Interviewer: The target is a thioredoxin family protein from Micrococcales.

Target sequence: MSEHTLTVLLVPDCPHAAHALDLAQQALVAIGLNATIETLEINDQAQADRLQFAGSPSFHLDGTDLFPTNSPPAIACRVYPTTAGLSGTPDLRDLTDALNAASH

Starting minibinder sequence: NNPRRPLDIILRYEPKKKGKRPKIKVDFYADEDEEIDEEEFEEQLENFLEDFFEDMGVEDKEELKEEALEQFREWYRRNFGQ

Predicted complex (target, then binder):
Amino acid sequence: MSEHTLTVLLVPDCPHAAHALDLAQQALVAIGLNATIETLEINDQAQADRLQFAGSPSFHLDGTDLFPTNSPPAIACRVYPTTAGLSGTPDLRDLTDALNAASH
Amino acid sequence: NNPRRPLDIILRYEPKKKGKRPKIKVDFYADEDEEIDEEEFEEQLENFLEDFFEDMGVEDKEELKEEALEQFREWYRRNFGQ
């Protein structure tokens, strides 16, 4: 019943920003999750530290990283393994699986 | 409840600065149960870097690409090699 917030965290001029937002929208529709999508631009290390930002793009549901990592917070690019190889964004299936696990 | 943890790769590209060459640093994080074929993953990483540097318009991409690949080989040997 509660509305969630899905945050797409990005560095300035991230080349994967549009695709990441599209994936976020598709993932919410795929699992039927009631959530607001927002973007957050991360442009300094102090901000990255506070938000546990592990590189662009990252996806947080209600403040929690959907792809937990031991990587220290960084103003950097995040690279995702996918069925088609390495990519700047995750597979839709991986994102929907992570959302489903985090929301239930 | 065990959420899925992908293989995490964090790439930091440092563009040319006054008096300094551009640099690339790549960090790798894998779960202890992850199965990683060195040659297959290196090929995937090379393909990603080729596209990444092309999209960024980097002129010396071959040098930066090789620098990143060597970092992968070193990480792999440390974590999976003998």

All structures and binding changes here are computed predictions, not measurements.

The first step is F41Q, in the binder's first helix, where F41 rests against target L86. How would the variant's affinity compare with the starting design's?

Designer: Predicted affinity is roughly unchanged. Q41 makes no lasting contact, and binder Q44 loses touch with target G85, so both contacts seem dispensable. The starting design remains the template, the design each replacement is made on until another improves on it.

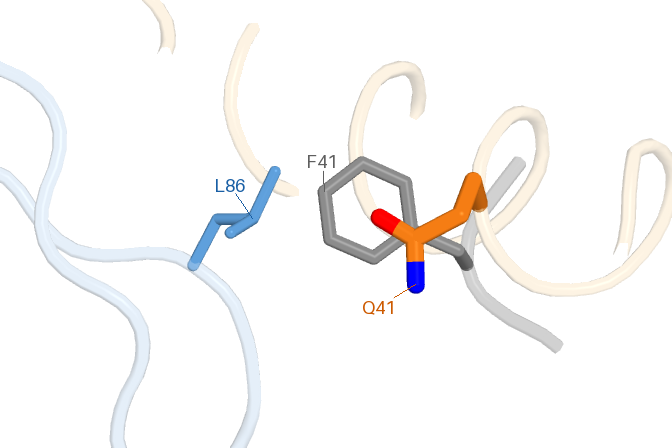
F41Q beside target L86, with the old side chain gray, the new one orange and target residues blue. Here and below, any dashes link polar atoms that lie close in one sampled model; a bond that most other predictions lack is treated as absent in the text.

Interviewer: Binder R5 sits in a loop with no stable hold on the target. Would R5V be preferred over the template?

Designer: No, neither is predicted to bind better. V5 grazes target P81 and binder M56 meets target P15, apparently too little to matter.

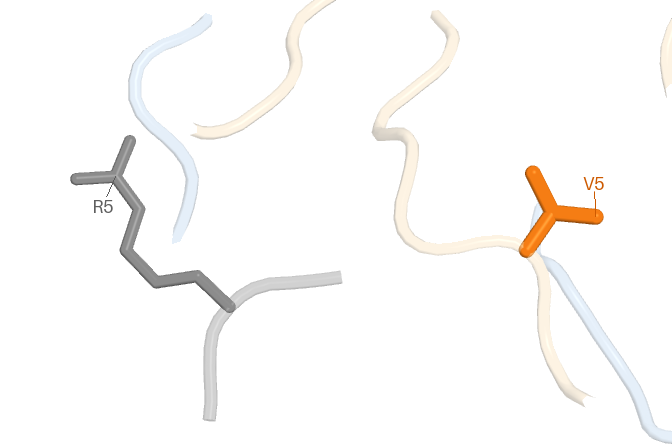
R5V, with the old binder overlaid on the new pose and no target residue near enough to draw.

Interviewer: D55, in the binder's first helix, also lacks a regular partner. What would you expect D55L to do to binding?

Designer: Probably strengthen it, according to the prediction. L55 settles against target P15, as does binder M56, while binder R12 reaches target A76. Leucine likely suits proline's nonpolar ring better than a charged aspartate does. D55L joins the template.

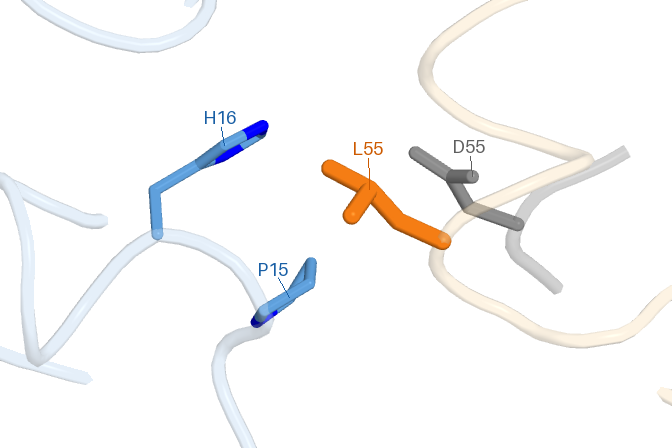
D55L with target P15 and H16.

Interviewer: On the same helix, F52 leans on target C77. Does F52A undermine what the template does well?

Designer: Yes, predicted binding falls sharply. A52 has no lasting contact, and binder R5 ends up near the like charge of target R78. Removing the large ring probably leaves a hollow at the interface.

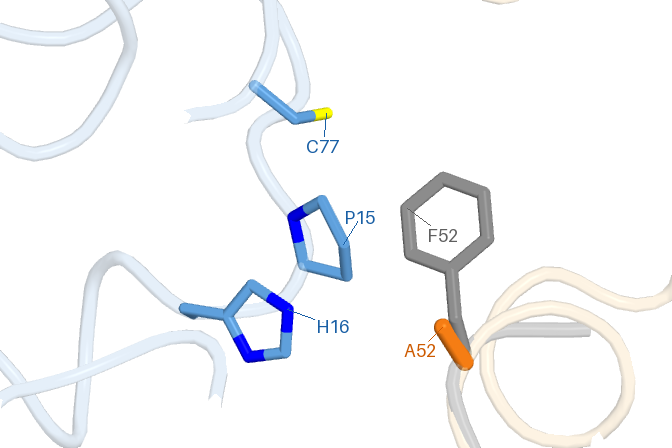
F52A with target P15, H16 and C77.

Interviewer: L11, on the binder's first strand, lies against target C77 and shares a backbone hydrogen bond with it. Is L11V a downgrade?

Designer: No, it is modelled as a lateral move. The backbone bond survives, though the side chain no longer reaches C77. Binder R12 and L45 also lose target A76 and L86, respectively, and binder R5 nears target R78. A smaller nonpolar residue seems sufficient here.

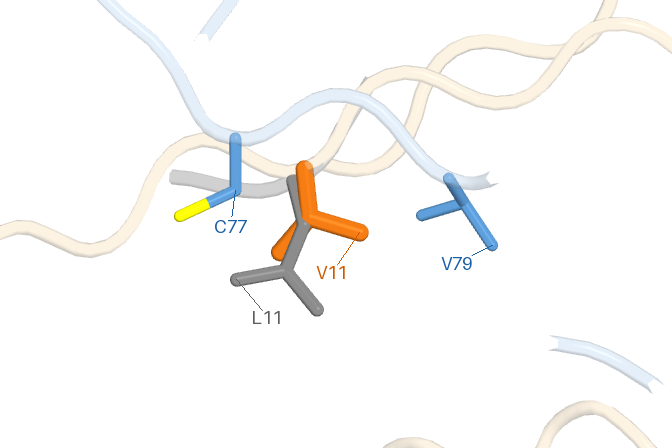
L11V with target C77 and V79.

Interviewer: Imagine a binder differing from the template only by Q44M, at a helix position touching target G85 and L86. How would its affinity compare?

Designer: The computed affinity is comparable. M44 covers the same residues, and binder R5 again approaches target R78. The contact may depend more on side-chain reach, which is similar, than on glutamine's amide.

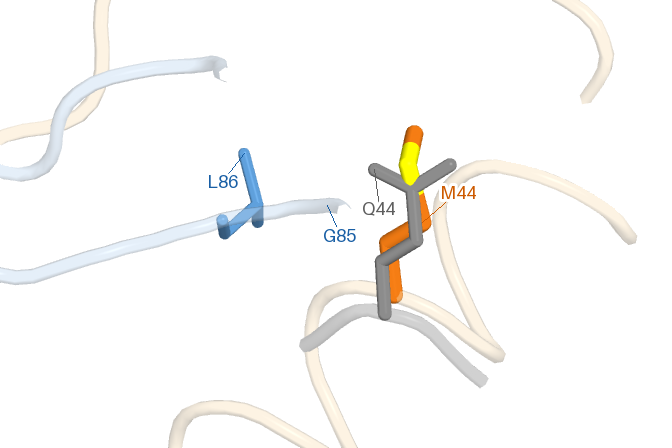
Q44M with target G85 and L86.

Interviewer: D8, on the binder's first strand, touches target T69 and hydrogen-bonds to it. Would D8L be preferred?

Designer: No, the template is predicted to bind better. L8 lies against target T69 and R78, but the hydrogen bond is gone, and binder I10 loses target S71. Nonpolar contact apparently cannot make up for the polar interaction with this loop.

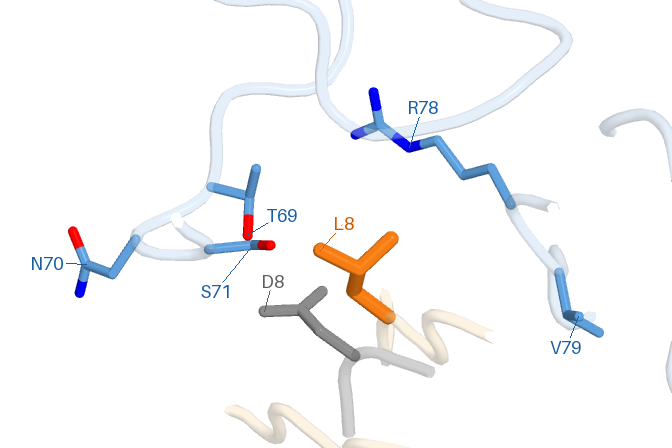
D8L with target T69, N70, S71, R78 and V79.

Interviewer: L45, in the binder's first helix, meets target L86. What do you expect from L45R?

Designer: Much weaker predicted binding. No reliable bound arrangement emerges, so I cannot describe new contacts. A long, charged side chain probably disrupts the nonpolar face of the helix, and perhaps the binder's own fold.

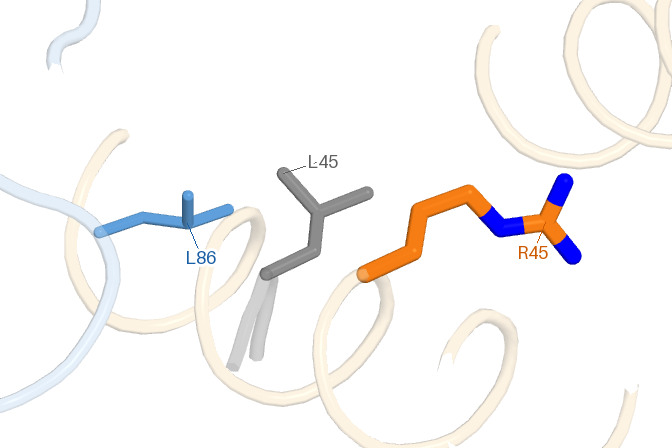
L45R with target L86.

Interviewer: Binder I9 pairs its strand backbone with target V79 and nestles against V79 and L86. Does I9F undermine that?

Designer: Yes, modelled binding is weaker. F9 still touches both residues, but the backbone hydrogen bond disappears, as does binder Q44's contact with target G85. The bulkier ring may push the paired strands apart.

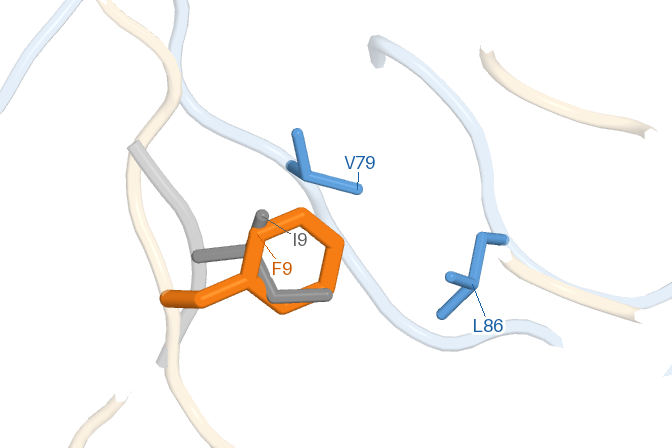
I9F with target V79 and L86.

Interviewer: F48, in the binder's first helix, spans target V79, L86 and S87. Should F48D be considered a downgrade?

Designer: Yes, a large one in the prediction, and the binder's placement becomes uncertain. Aspartate removes a broad nonpolar surface and would put a charge against valine and leucine, where shedding its water is likely costly.

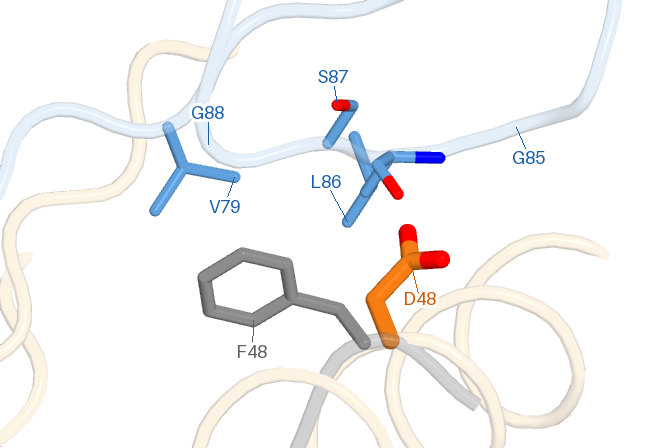
F48D overlaid on the earlier design's pose, with target V79, G85, L86, S87 and G88.

Interviewer: N1, at the binder's tip, only brushes target A101. How would affinity compare with N1I?

Designer: It is predicted to stay about the same. I1 finds no consistent partner, so this end probably contributes little.

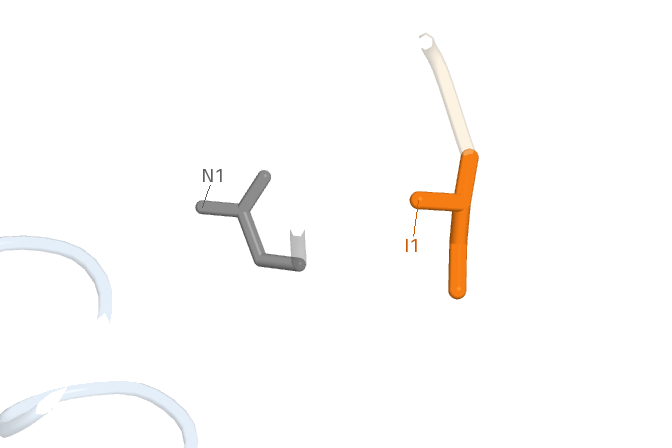
N1I, with the old binder overlaid on the new pose and no target residue within drawing range.

Interviewer: I10, on the binder's first strand, rests on target S71. Would I10Q be preferred over the template?

Designer: Yes, it is predicted to bind far better. Q10 keeps the S71 contact and hydrogen-bonds to the backbone of target A54 and P72. Its amide probably satisfies polar groups in these loops that isoleucine cannot. The template now carries I10Q/D55L.

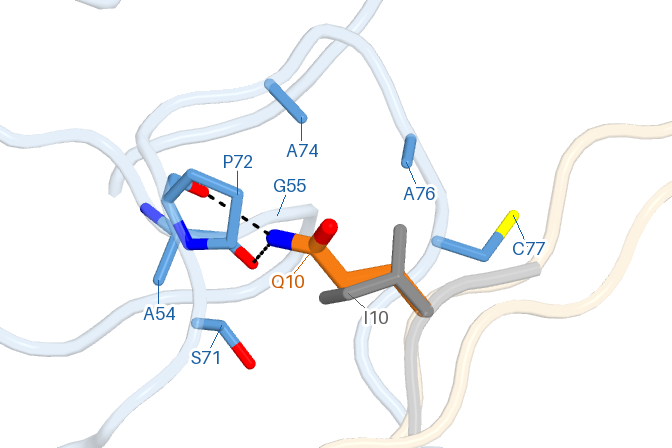
I10Q with target A54, G55, S71, P72, A74, A76 and C77.

Interviewer: A30, in a binder loop, skims target N70. What would A30V do to binding, if anything?

Designer: Probably nothing, by the prediction. V30 still only skims N70, so the added bulk seems to find no useful surface.

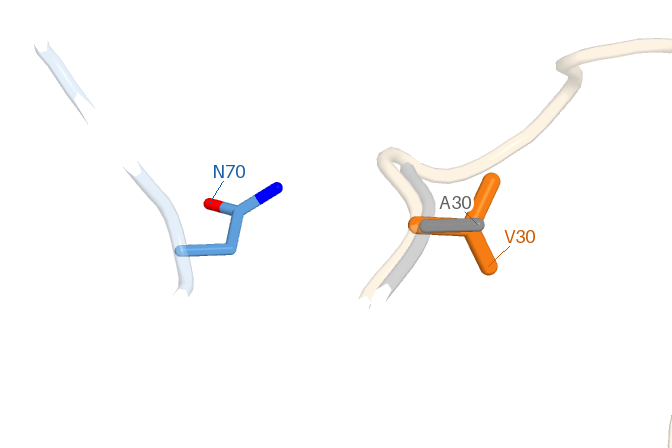
A30V with target N70.

Interviewer: Binder L11 still has its backbone bond and side-chain contact with target C77. Does L11V undermine this newer template?

Designer: No, its computed binding keeps pace. As before, V11 retains the backbone bond without the side-chain contact, and binder L45 loses target L86. That tolerance hints that the trouble with L45R goes beyond a missing contact. The template keeps leucine.

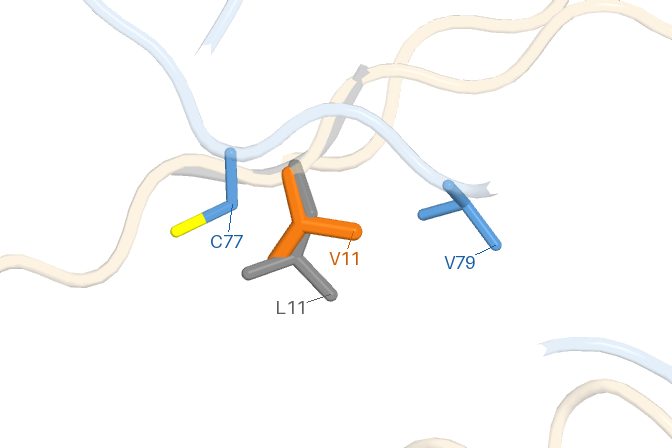
L11V in the I10Q/D55L template, with target C77 and V79.

Interviewer: Binder D31 hydrogen-bonds from its loop to target N70. Is D31K a downgrade?

Designer: No, the prediction is essentially level. K31 only grazes target P68 and N70, but the backbone of binder A30 picks up a hydrogen bond to N70, which may compensate.

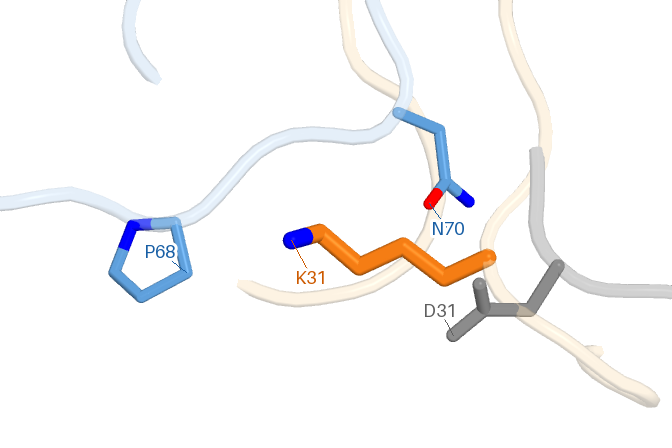
D31K with target P68 and N70.

Interviewer: Imagine changing only P6, a binder loop residue without a persistent target contact. How would P6K compare?

Designer: Its expected affinity is similar. K6 does not engage the target either, so neither proline's stiffness nor lysine's charge seems important here.

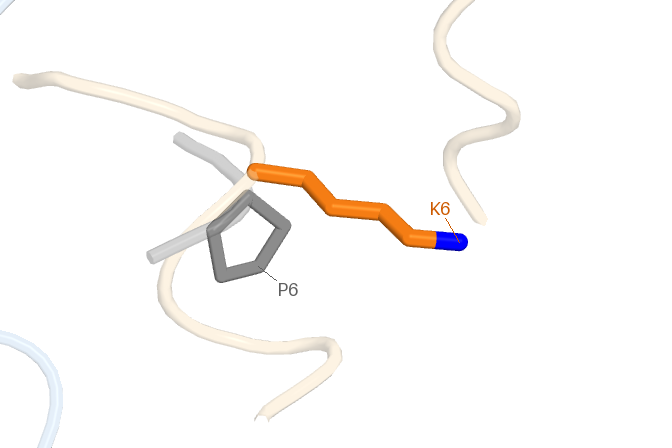
P6K, with no target residue close enough to show.

Interviewer: In the current template, binder F52 touches target P15, H16 and C77. Would F52T be preferred?

Designer: No, the template has the better predicted binding. T52 keeps just a glancing contact with H16. Like alanine, threonine is probably too small to fill the space between the target's loop and strand.

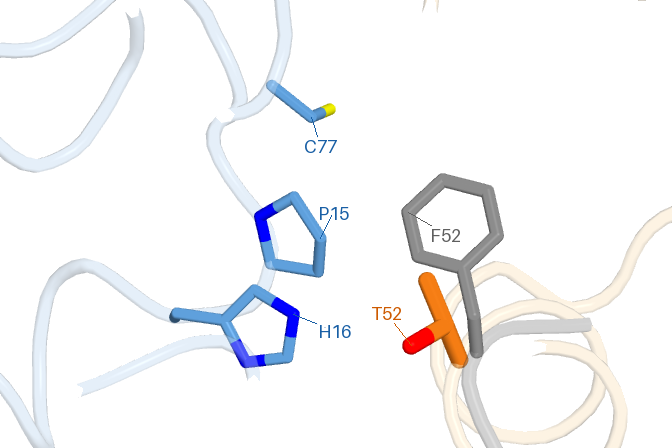
F52T with target P15, H16 and C77.

Interviewer: Back at binder L11, paired with and resting on target C77, what would you expect from L11Q?

Designer: Weaker binding is predicted. Q11 keeps both interactions with C77, so those do not explain it, though binder F52 loses target H16. Since valine is tolerated, I infer that a polar amide suits this site poorly and may unsettle neighbouring side chains.

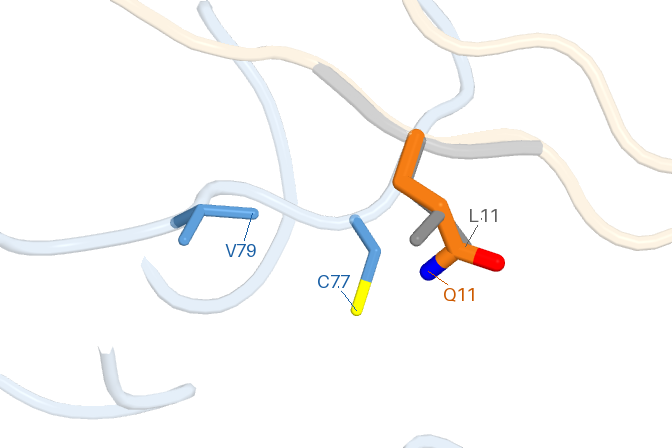
L11Q with target C77 and V79.

Interviewer: Does F48L undermine what the binder's phenylalanine does against target V79, L86 and S87?

Designer: Yes, computed binding drops. L48 reaches the same residues, but its neighbours shift: binder L11 trades side-chain contact with target C77 for V79, binder I9 loses target L86, and binder F52 loses target H16. Taken with F48D, this suggests the site needs the ring's size and shape as well as its nonpolar character.

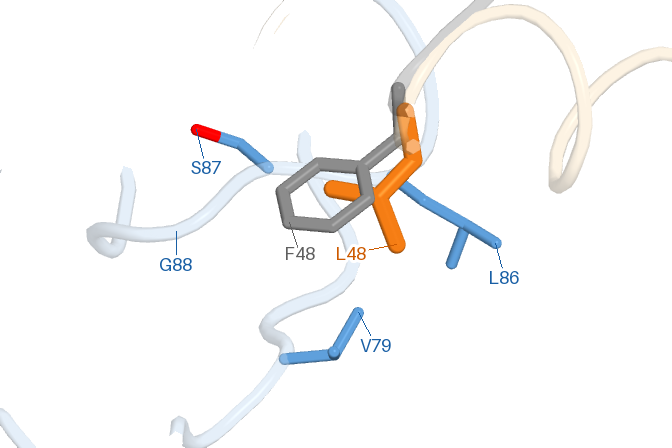
F48L with target V79, L86, S87 and G88.

Interviewer: Which design comes out best overall?

Designer: The one carrying I10Q/D55L. It is predicted to bind far better than the starting design, and its interface is modelled with confidence.

Final sequence: NNPRRPLDIQLRYEPKKKGKRPKIKVDFYADEDEEIDEEEFEEQLENFLEDFFELMGVEDKEELKEEALEQFREWYRRNFGQ

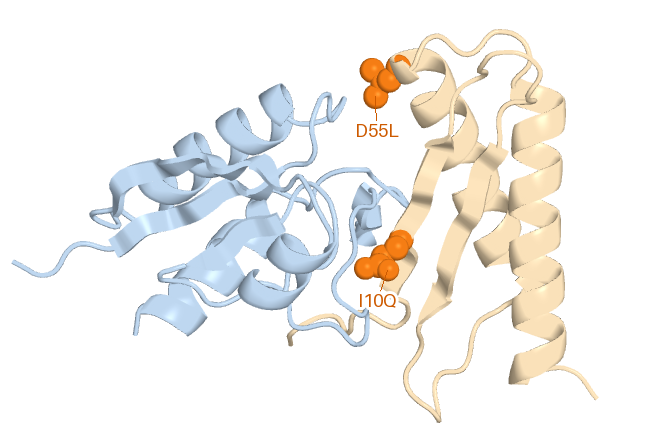
The whole final complex, with the target pale blue, the binder pale orange and the I10Q/D55L side chains as orange spheres.

Interviewer: What does this target want from a binder?

Designer: The predictions favor a strand that pairs with the target's own, binder I9 with target V79 and binder L11 with target C77. Nonpolar side chains of moderate size suit these positions: isoleucine over phenylalanine at 9, and leucine or valine over glutamine at 11. The alternating positions favor hydrogen bonding, with binder D8 reaching target T69 and N70, and binder Q10 reaching the backbone of target A54 and P72.

Alongside the strand, they favor a nonpolar helix face. Binder L45 meets target L86, F48 covers target V79, L86 and S87, F52 bridges target P15, H16 and C77, and L55 extends that face over target P15. The replacements tried at binder positions 1, 5, 6, 30, 31, 41 and 44 make little predicted difference. The changes to avoid are charge at 45 or 48, smaller side chains in place of the rings at 48 and 52, extra bulk at 9, polarity at 11, and giving up the side-chain hydrogen bonds at 8 and 10.